Reshaping a nanobody against a peptidoglycan binding-like domain

The surface our nanobody covers is mostly helical: a patch of leucines, alanines and a valine, with charged side chains and stretches of loop nearby. It belongs to a peptidoglycan binding-like domain-containing protein from Alphaproteobacteria.

Here is the target, which may be one domain of that protein: MTRLTKPVGQAVQNQPGDARYVQFLLNEWRALRGMEALAVDGIVGPLTNAAIRAFQQAETGLVDGQVDRDGPSIKKLEALHIATIVAHVNPIDPYSIHSGLPPVLGTLTPERMADHYLDELRKAQG

And here is the starting nanobody: EVQLVESGGGLVQPGGSLRLSCAASGFTINYSGIAWFRQAPGKEREGVSGILPFVDITYYADSVKGRFTISSDNAKNTVYLQMNSLRPEDTAVYYCARARAGKGNLLKESSYAYWGKGTLVTVSS

Predicted complex (target, then binder):
Amino acid sequence: MTRLTKPVGQAVQNQPGDARYVQFLLNEWRALRGMEALAVDGIVGPLTNAAIRAFQQAETGLVDGQVDRDGPSIKKLEALHIATIVAHVNPIDPYSIHSGLPPVLGTLTPERMADHYLDELRKAQG
Amino acid sequence: EVQLVESGGGLVQPGGSLRLSCAASGFTINYSGIAWFRQAPGKEREGVSGILPFVDITYYADSVKGRFTISSDNAKNTVYLQMNSLRPEDTAVYYCARARAGKGNLLKESSYAYWGKGTLVTVSS
């Protein structure tokens, strides 16, 4: 189950919290390509729509301009966030994906750890 | 101890192919950003290709798109660079690198903290 309540993108009724979540996740991808960050403002305008379509063209292959609740776009964006967190939490420690975590996180399975980080990110977007 | 060991370099004629390997130890490549850089004599080191294995996101410098393919094998903890249609201007020492946390562009040298010693590729008649 993804953290979106509704789809985000063109021709949908965008929920601001969902939109900010998608904008944040797109910015992690855009940074990898040297692109400027989107405003994380919950407003889905031409820039956010273009970013969704660019991501889809590059990474999923089906370009419909919509980030669906359980579709390939949101799944890949969330996976990228987890890969980013893992690298950030343990930047220097080899094999530390599970062993260098704060005590409370160190007792979680990899799946529950991913859920925890994604839940916290989604909460932060409102 | 984090180590990256490149191999597969050598002498090849224009139009030929080589496959470079980057064997990683001390960390698992699945959750790391890994890239190939190259440095020709007298030139700055430049990004060639990068990969995030966990999400299978790849990126290529314009000069190598369509000719080079980056891939990974998690079971062998190894990243590969398949180089086809080689040209004299591809002659360089090729380095494998692991990203630091909080990184930006996959092909910027500043995004990478751990480096191998390099492997020489010479493309010449």

Everything said here about structure and binding comes from a prediction model, with nothing measured at the bench. Residues are numbered sequentially along each chain, without an antibody numbering scheme.

At the start, the binder's CDR2 loop lies against the target helix carrying Lys76, Ala79 and Leu80. CDR1 meets target Val86, and CDR3 reaches target Leu32, His88, Pro91 and Ile92. Every mutation is in the binder, and each mutant is made from and compared with the best design so far, which we call the baseline.

1. We begin in CDR3 with Gly104→Arg/Asn105→Gly. Both original residues brush target Ala31 and Leu32, and Asn105 also grazes target Arg33 and Gly34. Against the target, this form is predicted to perform worse than the baseline. The model cannot place it reliably, so we have no new contacts to read and cannot yet separate the two mutations.

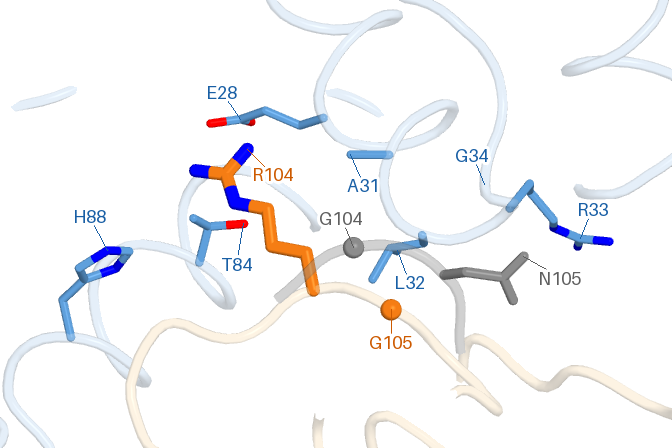
Gly104→Arg/Asn105→Gly, with old side chains in gray, new ones in orange, and target residues including Ala31, Leu32, Arg33 and Gly34 in blue. Each close-up shows one of several predicted models, with close polar atoms joined by dashes; some don't hold up in repeat predictions, and the text doesn't count them.

2. Now take Phe27→Met/Thr28→Ser/Ile57→Leu. The two CDR1 residues have no lasting contact with the target, while Ile57 in CDR2 rests against target Glu59 and Leu80. When this trio is modeled, it appears to impair binding, and we set it aside. No dependable arrangement emerges. Leucine's different branching may fit poorly at 57, though the CDR1 changes could equally disturb their own loop.

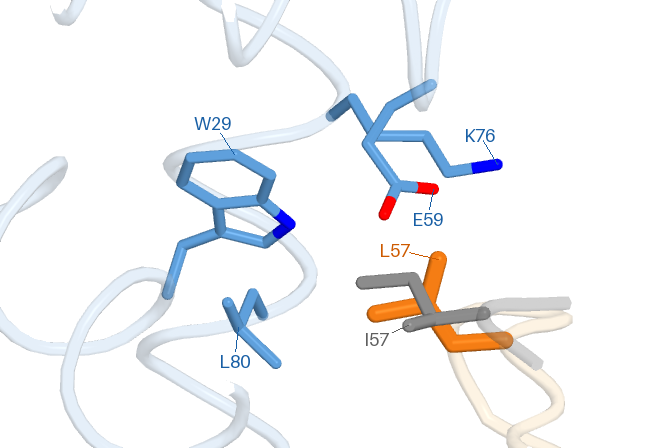
Ile57→Leu beside target Trp29, Glu59, Lys76 and Leu80.

3. Gly26→Lys changes a CDR1 residue that makes no regular contact with the target. This variant's predicted affinity probably stays level with the baseline, so we keep glycine. The lysine finds no steady partner either, which suggests that its charge simply sits in solvent.

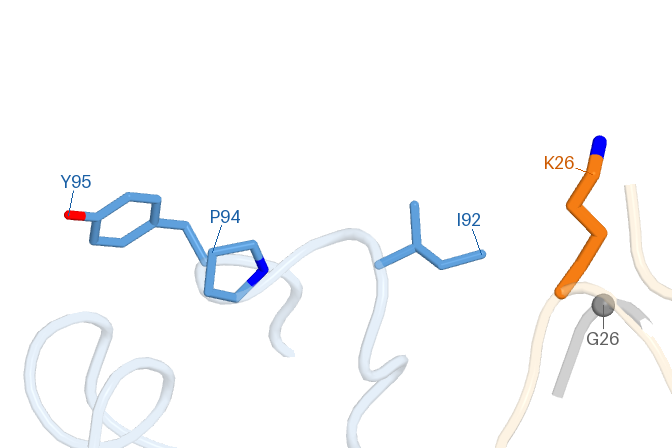
Gly26→Lys, shown with target Ile92, Pro94 and Tyr95.

4. Consider Val55→Phe/Asp56→Ser/Tyr114→Ala. Val55 makes a backbone hydrogen bond to target Lys76 and nestles against target Ala79 and Leu80. Asp56 skims that same lysine, and Tyr114 in CDR3 leans on target Ile92. This form performs worse than the baseline in the prediction and is dropped. Its placement is uncertain. Phenylalanine may be too large for the valine's space, and alanine gives up an aromatic ring, but no single change can be blamed.

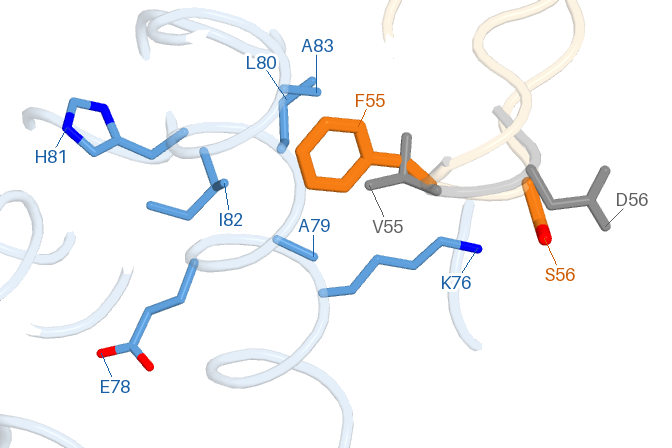
Val55→Phe/Asp56→Ser, with the mutant laid onto the baseline's pose, near target Lys76, Ala79 and Leu80.

5. Phe54→Leu replaces a CDR2 ring that lies across target Ala79, Ile82 and Ala83. Modeled on its own, it appears to enhance binding, and it becomes the baseline. Leucine keeps only the packing against target Ala83, so the contacts do not explain the gain. Perhaps a smaller side chain lets the loop settle more comfortably on the helix.

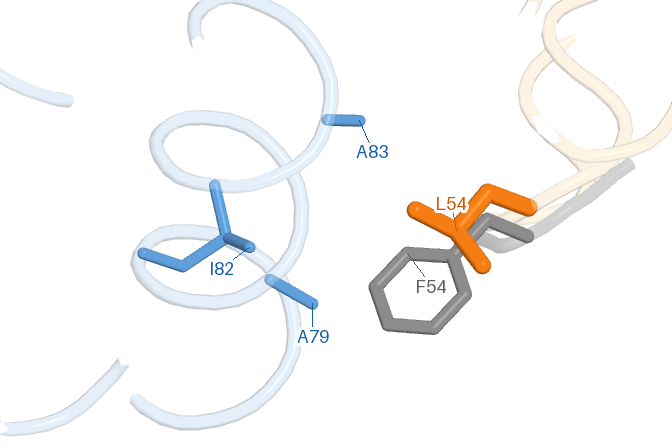
Phe54→Leu beside target Ala79, Ile82 and Ala83.

6. In CDR1, Ser32→Tyr enlarges a residue that only just reaches target Pro91. The variant's computed affinity probably sinks below the baseline, and serine stays. The tyrosine does pack against target Ala87, so a new contact is no guarantee of improvement. Making room for the ring may cost more than the contact returns.

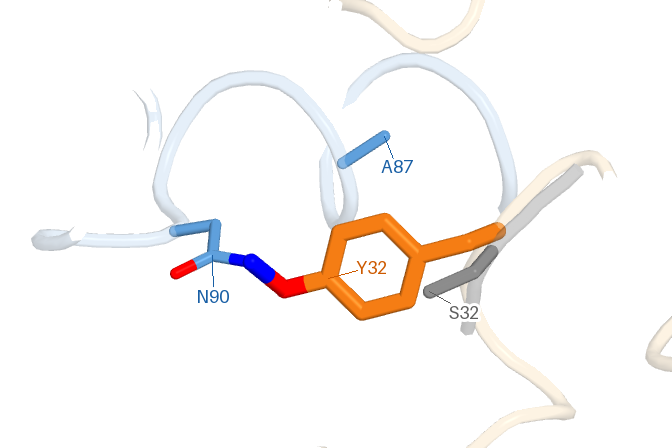
Ser32→Tyr, with the old binder laid onto the new pose, near target Ala87 and Asn90.

7. Ala101→Pro/Leu106→Met takes us back to CDR3. In this baseline Ala101 grazes target Ala87 and His88, while Leu106 both packs against target Leu32 and shares a backbone-to-backbone hydrogen bond with it. This form is expected to perform far worse than the baseline, and we discard it. The model offers no trustworthy complex. Proline restricts the backbone and might bend the loop out of position, although the more flexible methionine could also contribute.

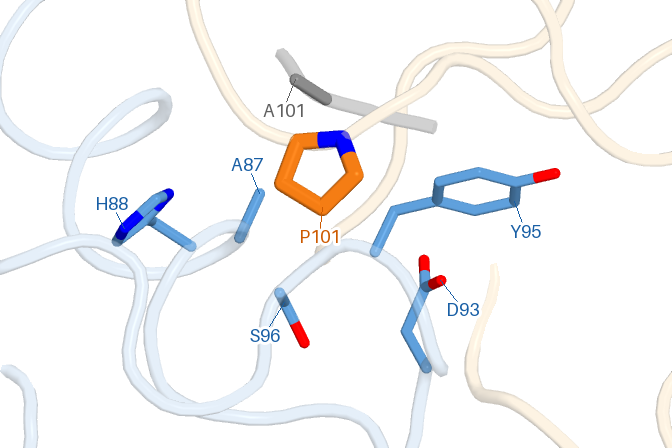
Ala101→Pro with target Ala87, His88, Asp93, Tyr95 and Ser96.

8. Next is Asn30→Arg/Tyr31→Asn/Gly104→Arg. Asn30 has no stable target partner, Tyr31 lies against target Val86, Pro94 and Tyr95, and Gly104 brushes target Ala31 and Leu32. As modeled, the combination appears to impair binding severely, so the baseline stands. We cannot say where this mutant sits. Losing the broad ring of binder Tyr31 is a plausible cause, but two arginines arrive in the same step.

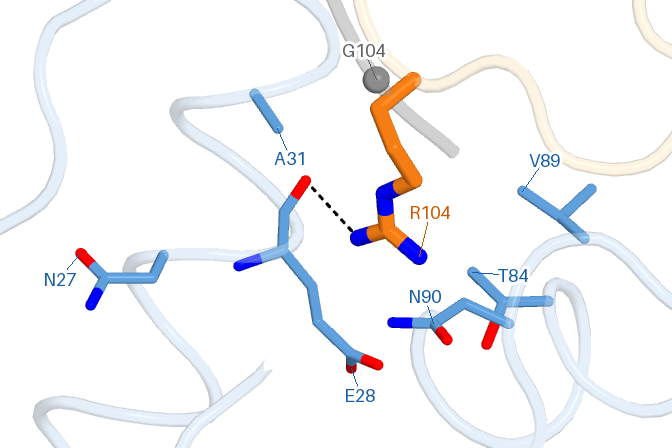
Gly104→Arg with target residues including Asn27, Glu28, Ala31 and Thr84.

9. Tyr31→Ser/Leu106→Thr alters the tyrosine resting on target Val86, Pro94 and Tyr95, and the leucine holding target Leu32. Predicted affinity probably falls far below the baseline, and neither mutation is kept. No convincing binding geometry is found. Small polar side chains presumably strip hydrophobic packing from two parts of the interface at once, and we cannot tell which loss matters more.

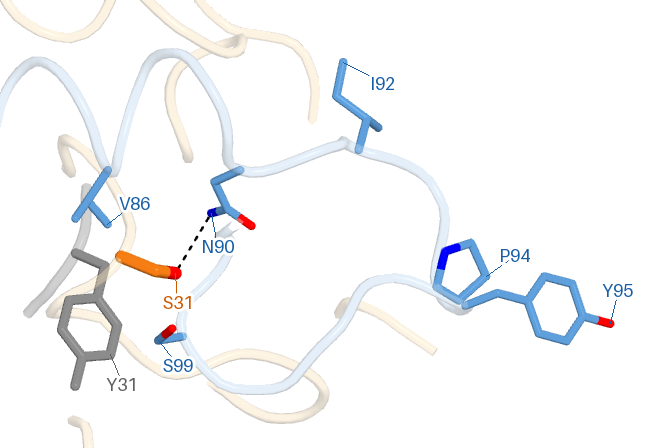
Tyr31→Ser with target residues including Val86, Pro94 and Tyr95.

10. With Val55→Gln/Ala101→Trp, we change the valine that meets target Lys76, Ala79 and Leu80, and the alanine that skims target Ala87 and His88. Against the target, this form is predicted to do much worse than the baseline, and we leave it behind. Its position is unresolved. Both replacements tried at 55 are longer than valine, and both at 101 are bulkier than alanine. Space may be tight, though neither site is tested alone.

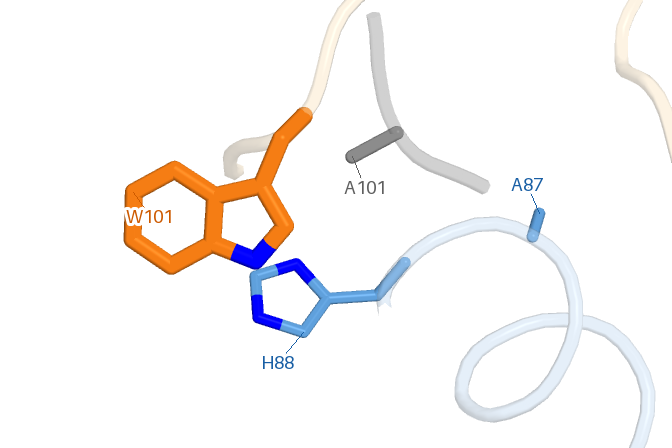
Ala101→Trp, with the mutant laid onto the baseline's pose, near target Ala87 and His88.

11. Gly104→Arg/Asn105→Arg/Leu106→Phe rewrites three neighbors in CDR3. The first two make only glancing contacts along the target stretch from Ala31 to Gly34, while Leu106 packs and hydrogen-bonds with target Leu32. The modeled triple appears to enhance binding, and we carry all three forward. The binder shifts on the target. Arg105 now packs against target Gly34, Phe106 preserves both interactions with target Leu32, and Arg104 lightly touches target Ala31, Leu32 and Thr84. Longer side chains may cover this helix end more fully, but the credit belongs to the set. Notice that Arg104 also appears in two losing mutants, so its company seems to matter.

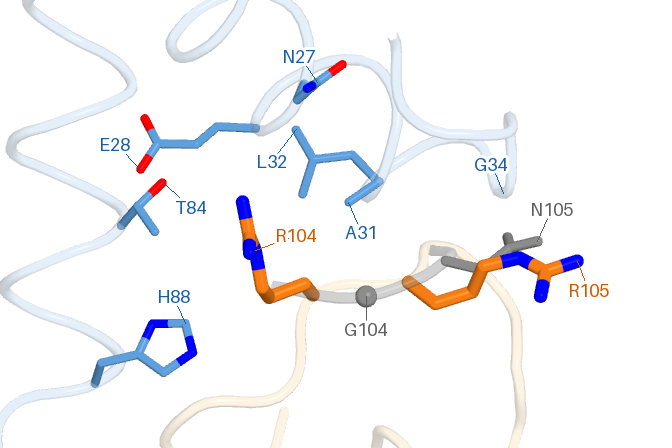
Gly104→Arg/Asn105→Arg with target residues including Ala31, Leu32, Gly34 and Thr84.

12. Arg105→Gly removes the side chain lying on target Gly34. This variant's expected affinity probably drops far below the baseline, so arginine remains. The model no longer settles on a complex, and here one mutation is responsible. A target glycine leaves its backbone exposed for a long side chain to cover, and binder Gly105 likely forfeits that packing while loosening the loop. Such loosening could also account for our first mutant.

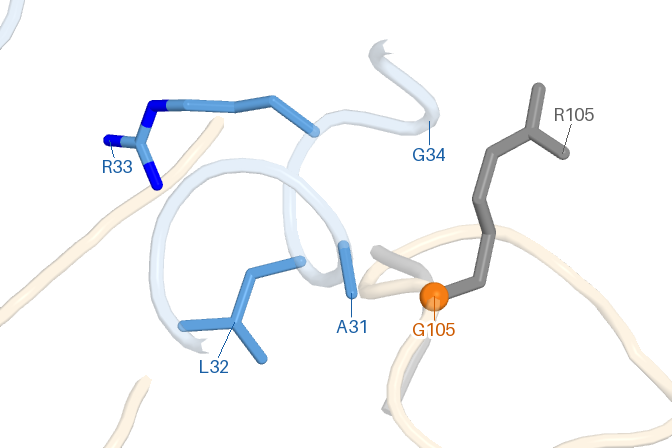
Arg105→Gly beside target Ala31, Leu32, Arg33 and Gly34.

13. Gly33→Ile/Leu54→Gln pairs a CDR1 position lacking steady target contact with the CDR2 leucine that rests on target Ala83. This form is predicted to perform better than the baseline, and it takes over that role. Ile33 just reaches target Leu32, and Gln54 only grazes target Ala83. Elsewhere, binder Tyr31 gains packing on target Ala83 and binder Arg104 on target Thr84, while binder Leu52 loses its packing on target Leu32. The benefit may therefore come from a subtle reseating of the loops, which we cannot assign to either mutation alone.

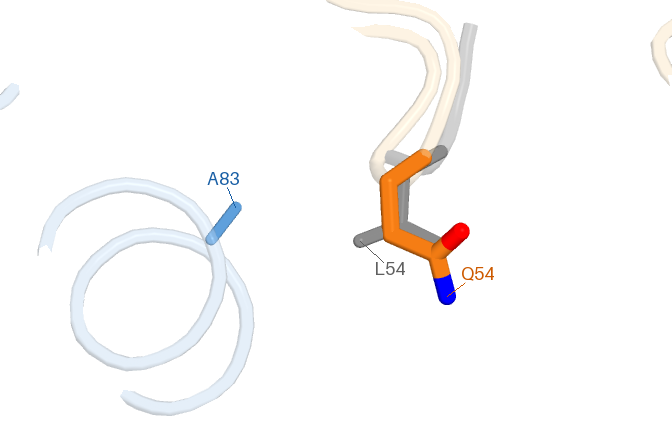
Leu54→Gln beside target Ala83.

14. Arg104→Tyr replaces a residue that by now packs against target Thr84 and makes its own backbone-to-backbone hydrogen bond with target Leu32. In the model, the swap appears to impair binding, and we keep arginine. Tyrosine loses both interactions and merely brushes target Ala31, Leu32 and Ala87. A flexible arginine can probably reach the threonine while keeping its backbone aligned, where a rigid ring cannot.

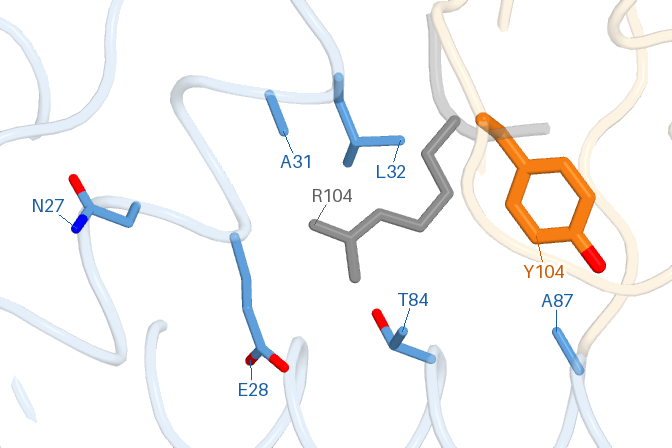
Arg104→Tyr with target residues including Ala31, Leu32, Thr84 and Ala87.

15. In Ile57→Lys/Arg98→His, the isoleucine starts out tucked among target Trp29, Glu59, Lys76 and Leu80, while Arg98 in CDR3 has no persistent target contact. Computed affinity probably sinks far below the baseline, and the pair is not kept. There is no reliable placement to inspect. Lysine would bring charge into a partly hydrophobic niche beside target Lys76, which the nearby glutamate may not offset. Histidine at 98 might also alter the support for CDR3.

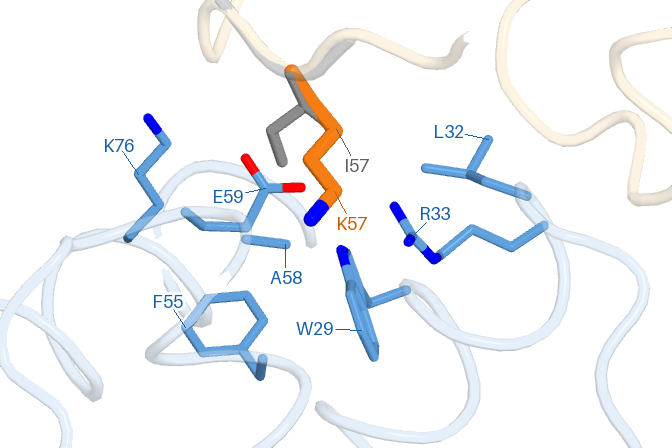
Ile57→Lys, with the mutant laid onto the baseline's pose, near target Trp29, Glu59 and Lys76.

The best design overall is mutant 13, which is predicted to bind far better than the starting nanobody. It carries Gly33→Ile/Phe54→Gln/Gly104→Arg/Asn105→Arg/Leu106→Phe, and the model is confident of its interface.

Here is its sequence: EVQLVESGGGLVQPGGSLRLSCAASGFTINYSIIAWFRQAPGKEREGVSGILPQVDITYYADSVKGRFTISSDNAKNTVYLQMNSLRPEDTAVYYCARARAGKRRFLKESSYAYWGKGTLVTVSS

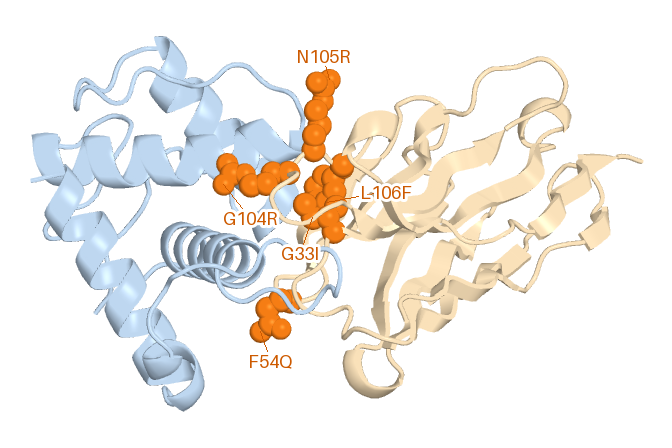
The whole final complex, with the target in pale blue, the binder in pale orange, and side chains that differ from the start as orange spheres.

So what does this target want from a binder? The predictions favor a CDR3 that grips the helix end around target Leu32. Binder positions 104 and 106 both hydrogen-bond to that residue's backbone. Arginine is preferred to tyrosine at 104, where it reaches target Thr84, and a sizable hydrophobic residue such as phenylalanine suits 106. Between them, a long arginine at 105 covers target Gly34.

The other loops supply the rest of the modeled interface: compact Val55 on target Ala79 and Leu80, with its backbone bonded to target Lys76, and hydrophobic Ile57 in the niche by target Trp29. Two binder rings complete it, Tyr59 on target Arg33 and Tyr31 on target Ala83 and Val86. Binder position 54 needs no ring, and glutamine serves there alongside isoleucine at 33.

The clearest things to avoid in the binder, each predicted from a single mutation, are glycine at 105 and tyrosine at 32 or 104. More tentatively, because they come only in combinations, the predictions disfavor small polar residues at 31 or 106, larger residues at 55, leucine or lysine at 57, and proline or tryptophan at 101.